Antibody Fv variants against a Chryseobacterium DUF2283 domain-containing protein

The starting design is an antibody Fv that sits across strands, a loop and neighbouring helices of a DUF2283 domain-containing protein from Chryseobacterium. Every structure and outcome here comes from computation rather than experiment.

Target sequence: MKVFDYQNQDGKFIFISKDFPKSIEEKEVNLPKSIVIDYEIKHNATTHELHIKESRNGNILVYDVTNLSHNTLQKLIEDIKKSIRMNNFYLHKHFIPVS

Starting design: VH: QVQLQESGPGLVKPSETLSLTCTVSGGSISDYYWSWVRQPPGKGLEWIGYIFYDGFANYNPSLKSRLTISVDMSKSQFSLTLSSATAADTAVYYCARVGRYRSSLVLDYWGQGTLVTVSS VL: DIVMTQSPLSLPVTPGEPASISCRSSQSLQYFRGKNYVAWYLQKPGQSPQLLIYLASYRLSGVPDRFSGSGSGTDFTLKISRVEAEDVGVYYCMQNLLLPYTFGQGTRLEIK

Predicted complex (target, then binder):
């Protein structure tokens, strides 16, 4: 799936995708932040892929992010890292002192 | 500290439905996935499935056609039913919490287990 | 399904000596920036399994540091530097990269 833009919204990432060149219609693909547990960027000779480990269906999701600008991709990566850090705090949720 | 306790009938007749409930205390059921695992006597562990508090569940494909996992938020419980029981379903059944550690999902707290025997 | 194969299945050990348990997966468990999606559990006699190690090498809080995990890809090892009497039980590896989660067949550690 080719991604052309993304939006960081409360509770989810929205990927703007097109079935290029067969369709000019933009599609929104939602990724709930709560189910994202890990990520990886893979760089191939001509493409960049975002791999997501998600907990709801136990899948590895793959997005072609080659068409994102460098700045947009970096922002996406930082937003994903933040979401994963928040999700990883659940182990200590019931023992966190009030500060 | 979170605690999990299995309950249900210890004896099930062949072709009938095996039903178990796990009661969760000392923690919030809404923050985690919750899993069932079974162990036939003297044998190894088999993951059955897990559920999120919103009712979305995933099942081991080997059991999926007979298996339902459900959650009752008001009682802090989640449940297992396995229809058309056979002797192969005789096992100790454990409930467990699915914890998150460095982007890995693992079974970090387990109940004591309950033996279910499928026999005529 | 990813098959997890343990060896040995039975491991008699003299107290104070090291122990080593092997686990091999039918496909690579290494993903997401080099992480290895393997956990190790101990089931002491008459008890439920307890988590020891996640991501191949990270000890859960409260697990003694004589336990260590290592390996990558398809080959993983749990080591106990000096076996104590309380370490007796059955050790299981588990993969959690893909559903269904699958366990090795177990390694019974015994004091000889």
């Amino acid at each position: 799936m080719k991604v052309f833009d993304y939006q960081n919204q409360d509770g989810k990432f929205i990927f703007i995708s097109k079935d290029f060149p067969k369709s000019i219609e933009e599609k929104e693909v939602n990724l709930p932040k709560s189910i994202v547990i890990d990520y990886e960027i893979k760089h191939n000779a001509t493409t960049h892929e975002l791999h997501i480990k998600e907990s709801r269906n136990g899948n590895i999701l793959v997005y072609d992010v080659t068409n994102l600008s460098h700045n947009t991709l970096q922002k996406l990566i930082e937003d994903i890292k933040k979401s994963i850090r928040m999700n990883n705090f659940y182990l200590h949720k019931h023992f966190i002192p009030v500060s | 500290q979170v605690q999990l306790q299995e309950s249900g009938p210890g004896l099930v007749k062949p072709s009938e439905t095996l039903s178990l409930t796990c009661t969760v205390s000392g923690g919030s059921i809404s923050d985690y996935y919750w899993s069932w695992v079974r162990q036939p006597p003297g044998k190894g562990l088999e993951w059955i499935g897990y559920i999120f508090y919103d009712g979305f569940a995933n099942y081991n494909p080997s059991l999926k056609s007979r298996l339902t996992i459900s959650v009752d938020m008001s009682k802090s419980q989640f449940s297992l039913t396995l229809s058309s029981a056979t002797a192969a379903d005789t096992a100790v059944y454990y409930c467990a919490r699915v914890g998150r550690y460095r982007s890995s999902l693992v079974l970090d707290y387990w109940g004591q287990g309950t033996l279910v025997t499928v026999s005529s | 399904d990813i098959v997890m194969t343990q060896s040995p299945l039975s491991l008699p050990v003299t107290p104070g000596e090291p122990a080593s348990i092997s686990c091999r997966s039918s496909q690579s468990l290494q993903y997401f920036r080099g992480k290895n999606y393997v956990a190790w559990y101990l089931q002491k006699p008459g008890q439920s399994p307890q988590l020891l190690i996640y991501l191949a090498s990270y000890r859960l809080s409260g697990v003694p540091d004589r336990f260590s995990g290592s390996g990558s890809g398809t080959d993983f090892t749990l080591k106990i530097s000096r076996v104590e009497a309380e370490d007796v039980g059955v050790y299981y590896c588990m993969q959690n990269l893909l559903l269904p989660y699958t366990f090795g067949q177990g390694t019974r550690l015994e004091i000889k």

Numbering is sequential along each chain. The light-chain loops cover the target's strands around D38, H51, K53 and I60. Heavy-chain CDR-H2 meets the target's S55–N57 loop, while CDR-H3 reaches target I37 and the helix carrying N87 and N88. Each mutant is made from and compared with the baseline, the best design so far.

The first mutant combines heavy-chain G27D and D54N with light-chain Y31W. G27 has no steady contact, D54 forms a salt bridge with target R56, and Y31 hydrogen-bonds to target H51 and touches I60. It ranks worse. No reliable pose emerges, so the loss of the charge pair is only a possible cause.

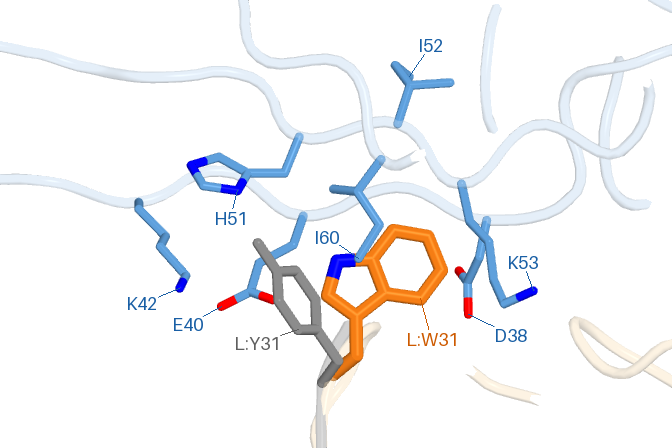
Light-chain Y31W laid onto the baseline pose near target H51 and I60, with the old side chain gray, the new one orange and target residues blue. Each close-up shows one of several predicted models, with close polar atoms joined by dashes; the discussion ignores those that don't recur across predictions.

Heavy-chain F56S comes with light-chain F32Y and L99Y. F56 rests against target R56 and N57, and L99 against target G58. F32 lies across target D38, Y39, H51, I52, K53 and I60, its backbone bonded to E40. The combination ranks worse, and its placement is too uncertain to show why.

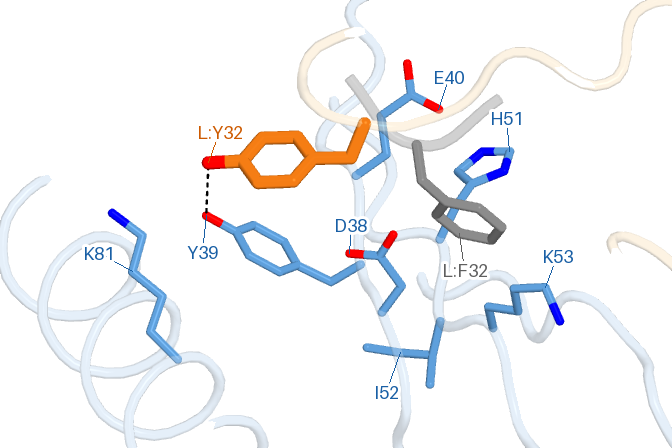
Light-chain F32Y near target D38, Y39, H51 and K53.

Light-chain F32S alone replaces that ring on the strands with a small polar group. The result ranks worse, with no dependable pose. Serine probably cannot cover the broad surface that phenylalanine does.

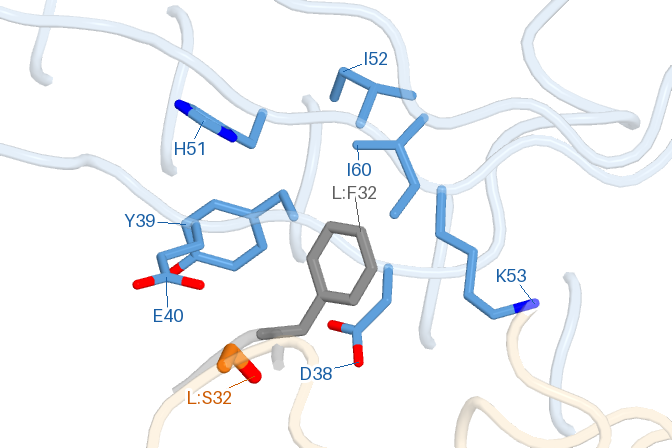
Light-chain F32S laid onto the baseline pose beside target Y39, H51 and I60.

Heavy-chain Y32W, F56Y and L105V alter residues that respectively graze target L91, lean on R56 and N57, and touch I37 and S55. Together they rank worse. The changes are chemically conservative, and there is no trustworthy pose to explain the drop.

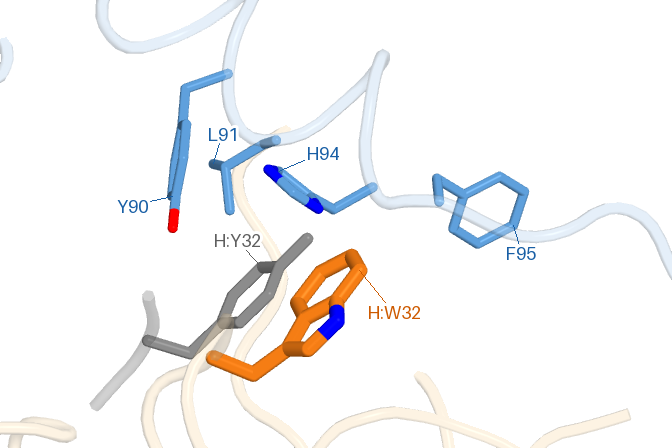
Heavy-chain Y32W near target Y90, L91, H94 and F95.

Light-chain F32R puts a positive charge where the ring meets target D38, H51, K53 and I60. It ranks worse and cannot be placed reliably. Despite the nearby acids, this patch seems to suit a flat, nonpolar side chain.

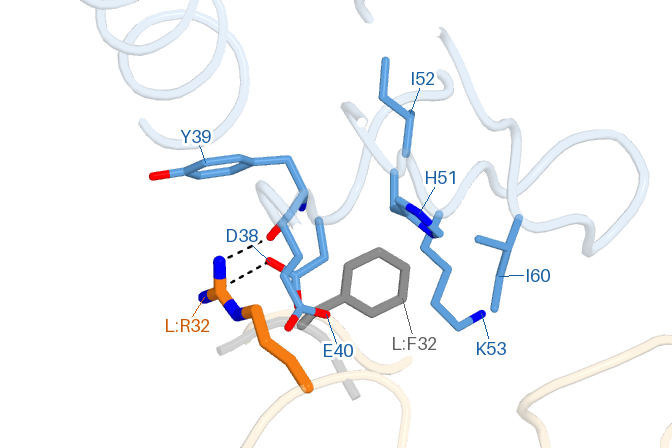
Light-chain F32R among target D38, E40, H51 and K53.

Heavy-chain Y101V accompanies light-chain F32N and L97Y. Y101 has no steady contact, F32 covers the strands, and the L97 backbone bonds to target K53. This mutant ranks worse, with an uncertain pose. Losing the F32 ring is a plausible cause, given the single changes there.

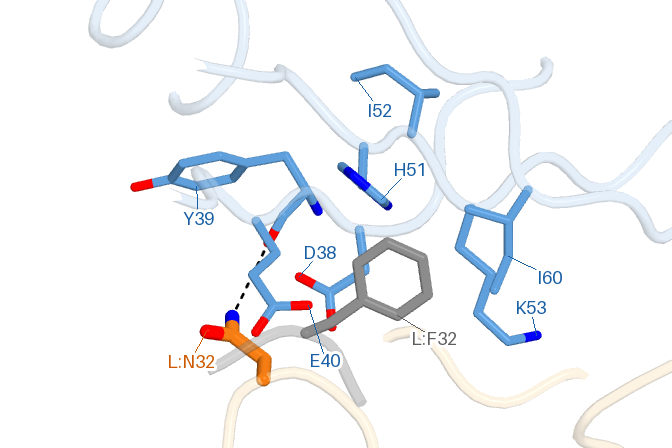
Light-chain F32N near target D38, Y39, K53 and I60.

Heavy-chain R100L replaces an arginine that bonds to the backbone of target S34 and touches N87. It ranks far better and becomes the baseline. L100 nestles against target I37, N87, N88 and L91, with a backbone hydrogen bond to L91. Heavy-chain Y33, Y101 and R102 gain contacts with target L91, H92 and N88 respectively, although light-chain N96 loses its bond to target K53. Leucine likely fits this partly hydrophobic site better than a long charged side chain, letting the loop settle against the helix.

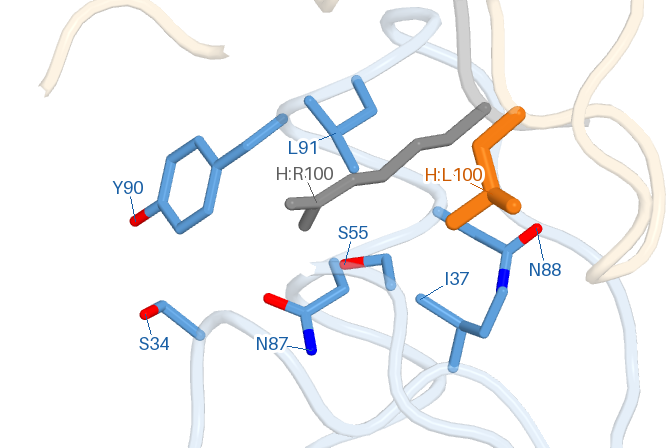
Heavy-chain R100L among target I37, N87, N88 and L91.

Heavy-chain Y50P removes a hydrogen bond to the backbone of target S55. The ranking is about the same, and the change is not kept. Proline makes no steady contact and heavy-chain N58 loses its bond to target R56, but heavy-chain F52 reaches that arginine and light-chain N96 regains target K53. Gains and losses may cancel.

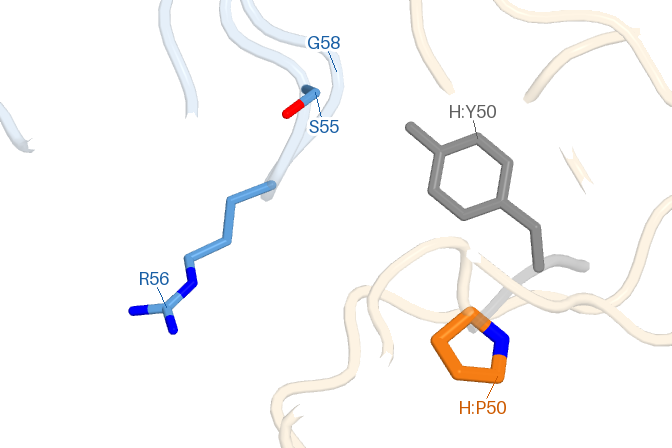
Heavy-chain Y50P beside target S55, R56 and G58.

Heavy-chain D31Y joins light-chain Y31F and G34Y. In this baseline D31 forms a salt bridge with target K93, Y31 bonds to target H51, and G34 has no steady partner. The mutant ranks far worse. Heavy-chain Y31 touches target H94, and light-chain Y34 finds no lasting contact. Light-chain F31 spreads over the strands while its neighbour F32 loses target D38 and Y39. The lost polar bonds or competition between the rings may be responsible.

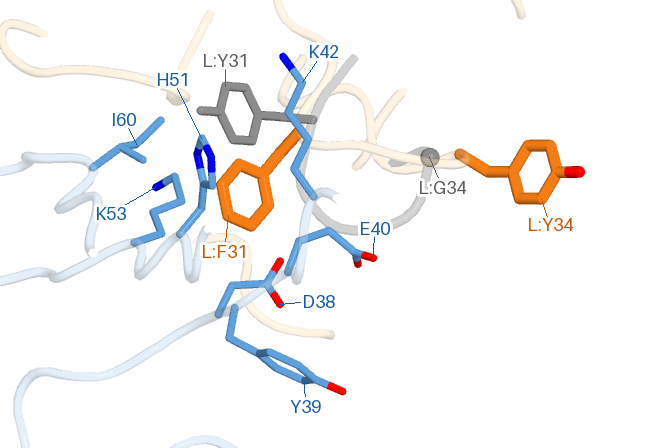
Light-chain Y31F and G34Y with target D38, Y39, E40 and H51.

Heavy-chain F56E and S103N come with light-chain Y31H. F56 lies on target R56 and N57, S103 bonds to target N88 and the I37 backbone, and Y31 bonds to target H51. This set ranks far worse. Light-chain H31 keeps its bond and heavy-chain E56 still touches target R56, but N103 loses its bonds to target N88. Other heavy-chain contacts with target N87 and L91 also disappear, suggesting a poorer fit along the helix.

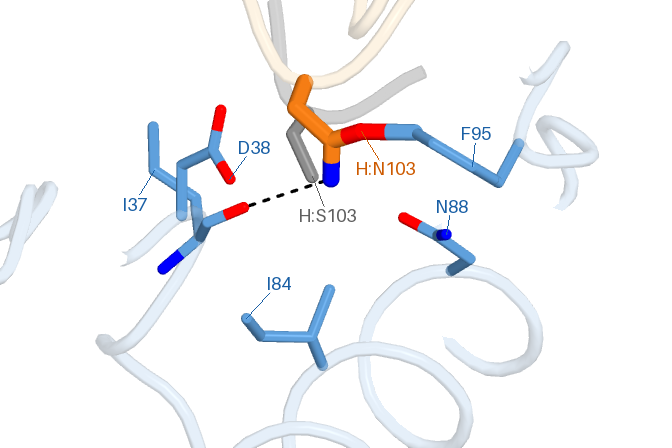
Heavy-chain S103N near target I37, D38 and N88.

Heavy-chain Y33G removes a side chain that bonds to target S55 and touches L91. It ranks worse. Glycine has no steady contact, and the interface also loses contacts with target K93 and N57. The tyrosine probably helps by spanning the target's loop and helix.

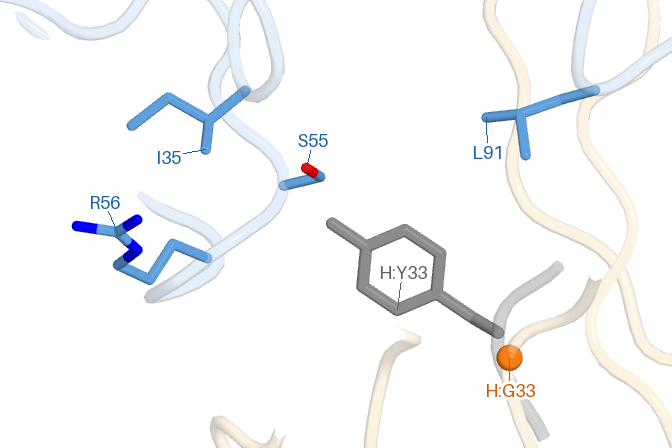
Heavy-chain Y33G with target S55, R56 and L91.

Light-chain Y31R, R33H and L99N are made together. Y31 contacts target H51 and I60, R33 pairs with target D38 and bonds to Y39 and E40, and L99 touches target G58. The mutant ranks better, so all three carry forward. R31 keeps the bond to target H51 and adds a salt bridge to E40, though close to the positive K42. H33 lies against target Y39 and E40 without the D38 bridge, and N99 only brushes target N57 and G58. The new charge pair may help, but its effect is not isolated.

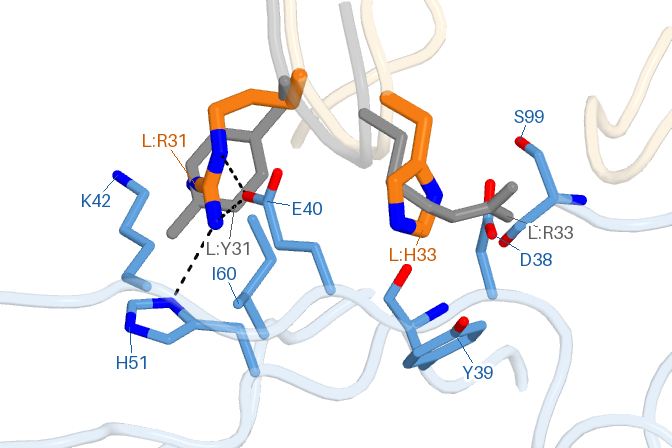
Light-chain Y31R and R33H near target D38, E40, K42 and H51.

Heavy-chain F52I and L100P are combined with light-chain F32M. F52 touches target L91, L100 sits between target I37 and the helix, and F32 covers the strands. The result ranks far worse. I52 makes only glancing contact, P100 loses target I37 and N87, and M32 loses target H51. Heavy-chain R102 also loses its backbone bond to target N88, so proline may distort CDR-H3, although any of the changes could contribute.

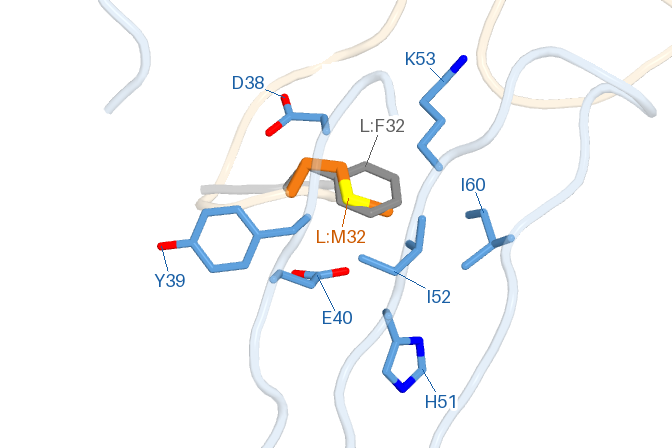
Light-chain F32M beside target Y39, H51, K53 and I60.

Heavy-chain D31H, F52G and L105Q follow. D31 now only grazes target Y90, L91 and K93, F52 touches target L91, and L105 lies against target I37 and S55. This mutant ranks better and becomes the baseline. H31 bonds to target Y90, G52 has no steady contact, and Q105 keeps leucine's contacts while bonding to the target S55 backbone. Heavy-chain Y32 gains bonds to the backbone of target L91 and F95. The added hydrogen bonds plausibly outweigh the lost packing, with no single change proven responsible.

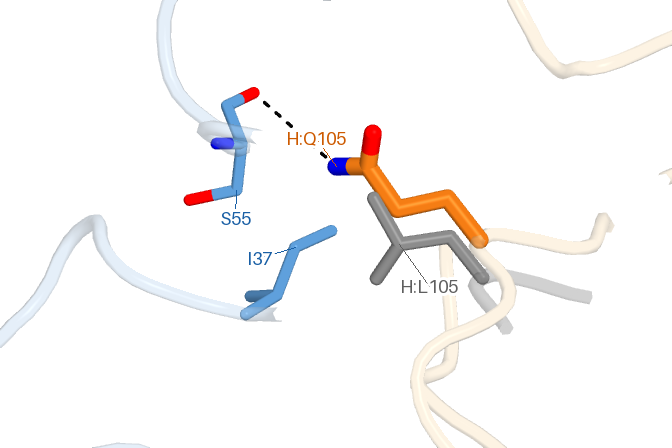
Heavy-chain L105Q beside target I37 and S55.

Heavy-chain S103N and Q105L accompany light-chain R31E. S103 bonds to target I37 and N88, Q105 to target S55, and R31 to target E40 and H51. The combination ranks far worse. E31 pairs with target K42 but sits near the like-charged E40, and L105 loses the bond to target S55. N103 keeps its bonds to target N88 this time, so their loss cannot explain both S103N mutants. Charge repulsion and lost contacts between heavy-chain Y32 and the helix may contribute.

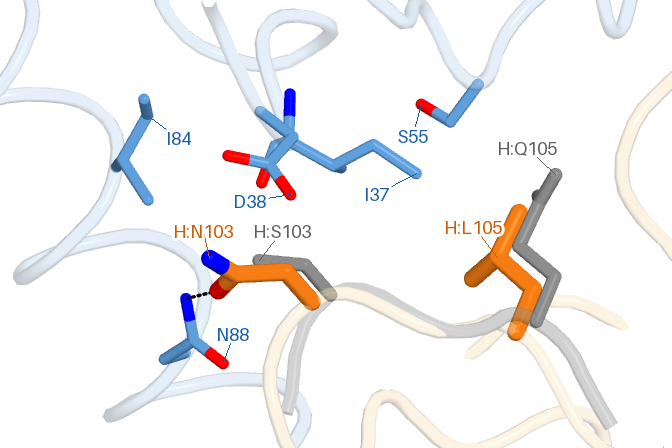
Heavy-chain S103N and Q105L with target I37, D38, S55 and N88.

The best design carries heavy-chain D31H, F52G, R100L and L105Q with light-chain Y31R, R33H and L99N. It ranks far better than the start, and its interface is confidently predicted.

Final design: VH: QVQLQESGPGLVKPSETLSLTCTVSGGSISHYYWSWVRQPPGKGLEWIGYIGYDGFANYNPSLKSRLTISVDMSKSQFSLTLSSATAADTAVYYCARVGLYRSSQVLDYWGQGTLVTVSS VL: DIVMTQSPLSLPVTPGEPASISCRSSQSLQRFHGKNYVAWYLQKPGQSPQLLIYLASYRLSGVPDRFSGSGSGTDFTLKISRVEAEDVGVYYCMQNLLNPYTFGQGTRLEIK

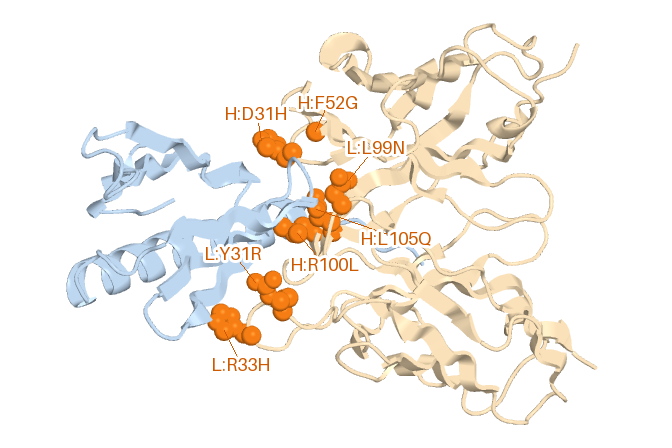
The final complex, with the target pale blue, the binder pale orange and side chains that differ from the start as orange spheres.

Against this target, the predictions favor two nonpolar anchors: leucine at heavy-chain 100, between target I37 and the N87–L91 stretch of helix, and phenylalanine at light-chain 32, across the strands. They also favor keeping tyrosine at heavy-chain 33 beside target S55. Single changes support each of these preferences.

Around the anchors, the predictions favor polar partners, on the weaker evidence of combined changes. These are heavy-chain S103 for target I37 and N88, heavy-chain Q105 for target S55, heavy-chain H31 for target Y90, and light-chain R31 for target E40 and H51. Heavy-chain positions 50 and 52 appear able to do without their rings. The predictions disfavor small polar or positively charged replacements for light-chain F32, arginine at heavy-chain 100 and glycine at heavy-chain 33. Heavy-chain P100 and N103 and light-chain E31 also warrant caution, since each appears only in combinations that rank far worse.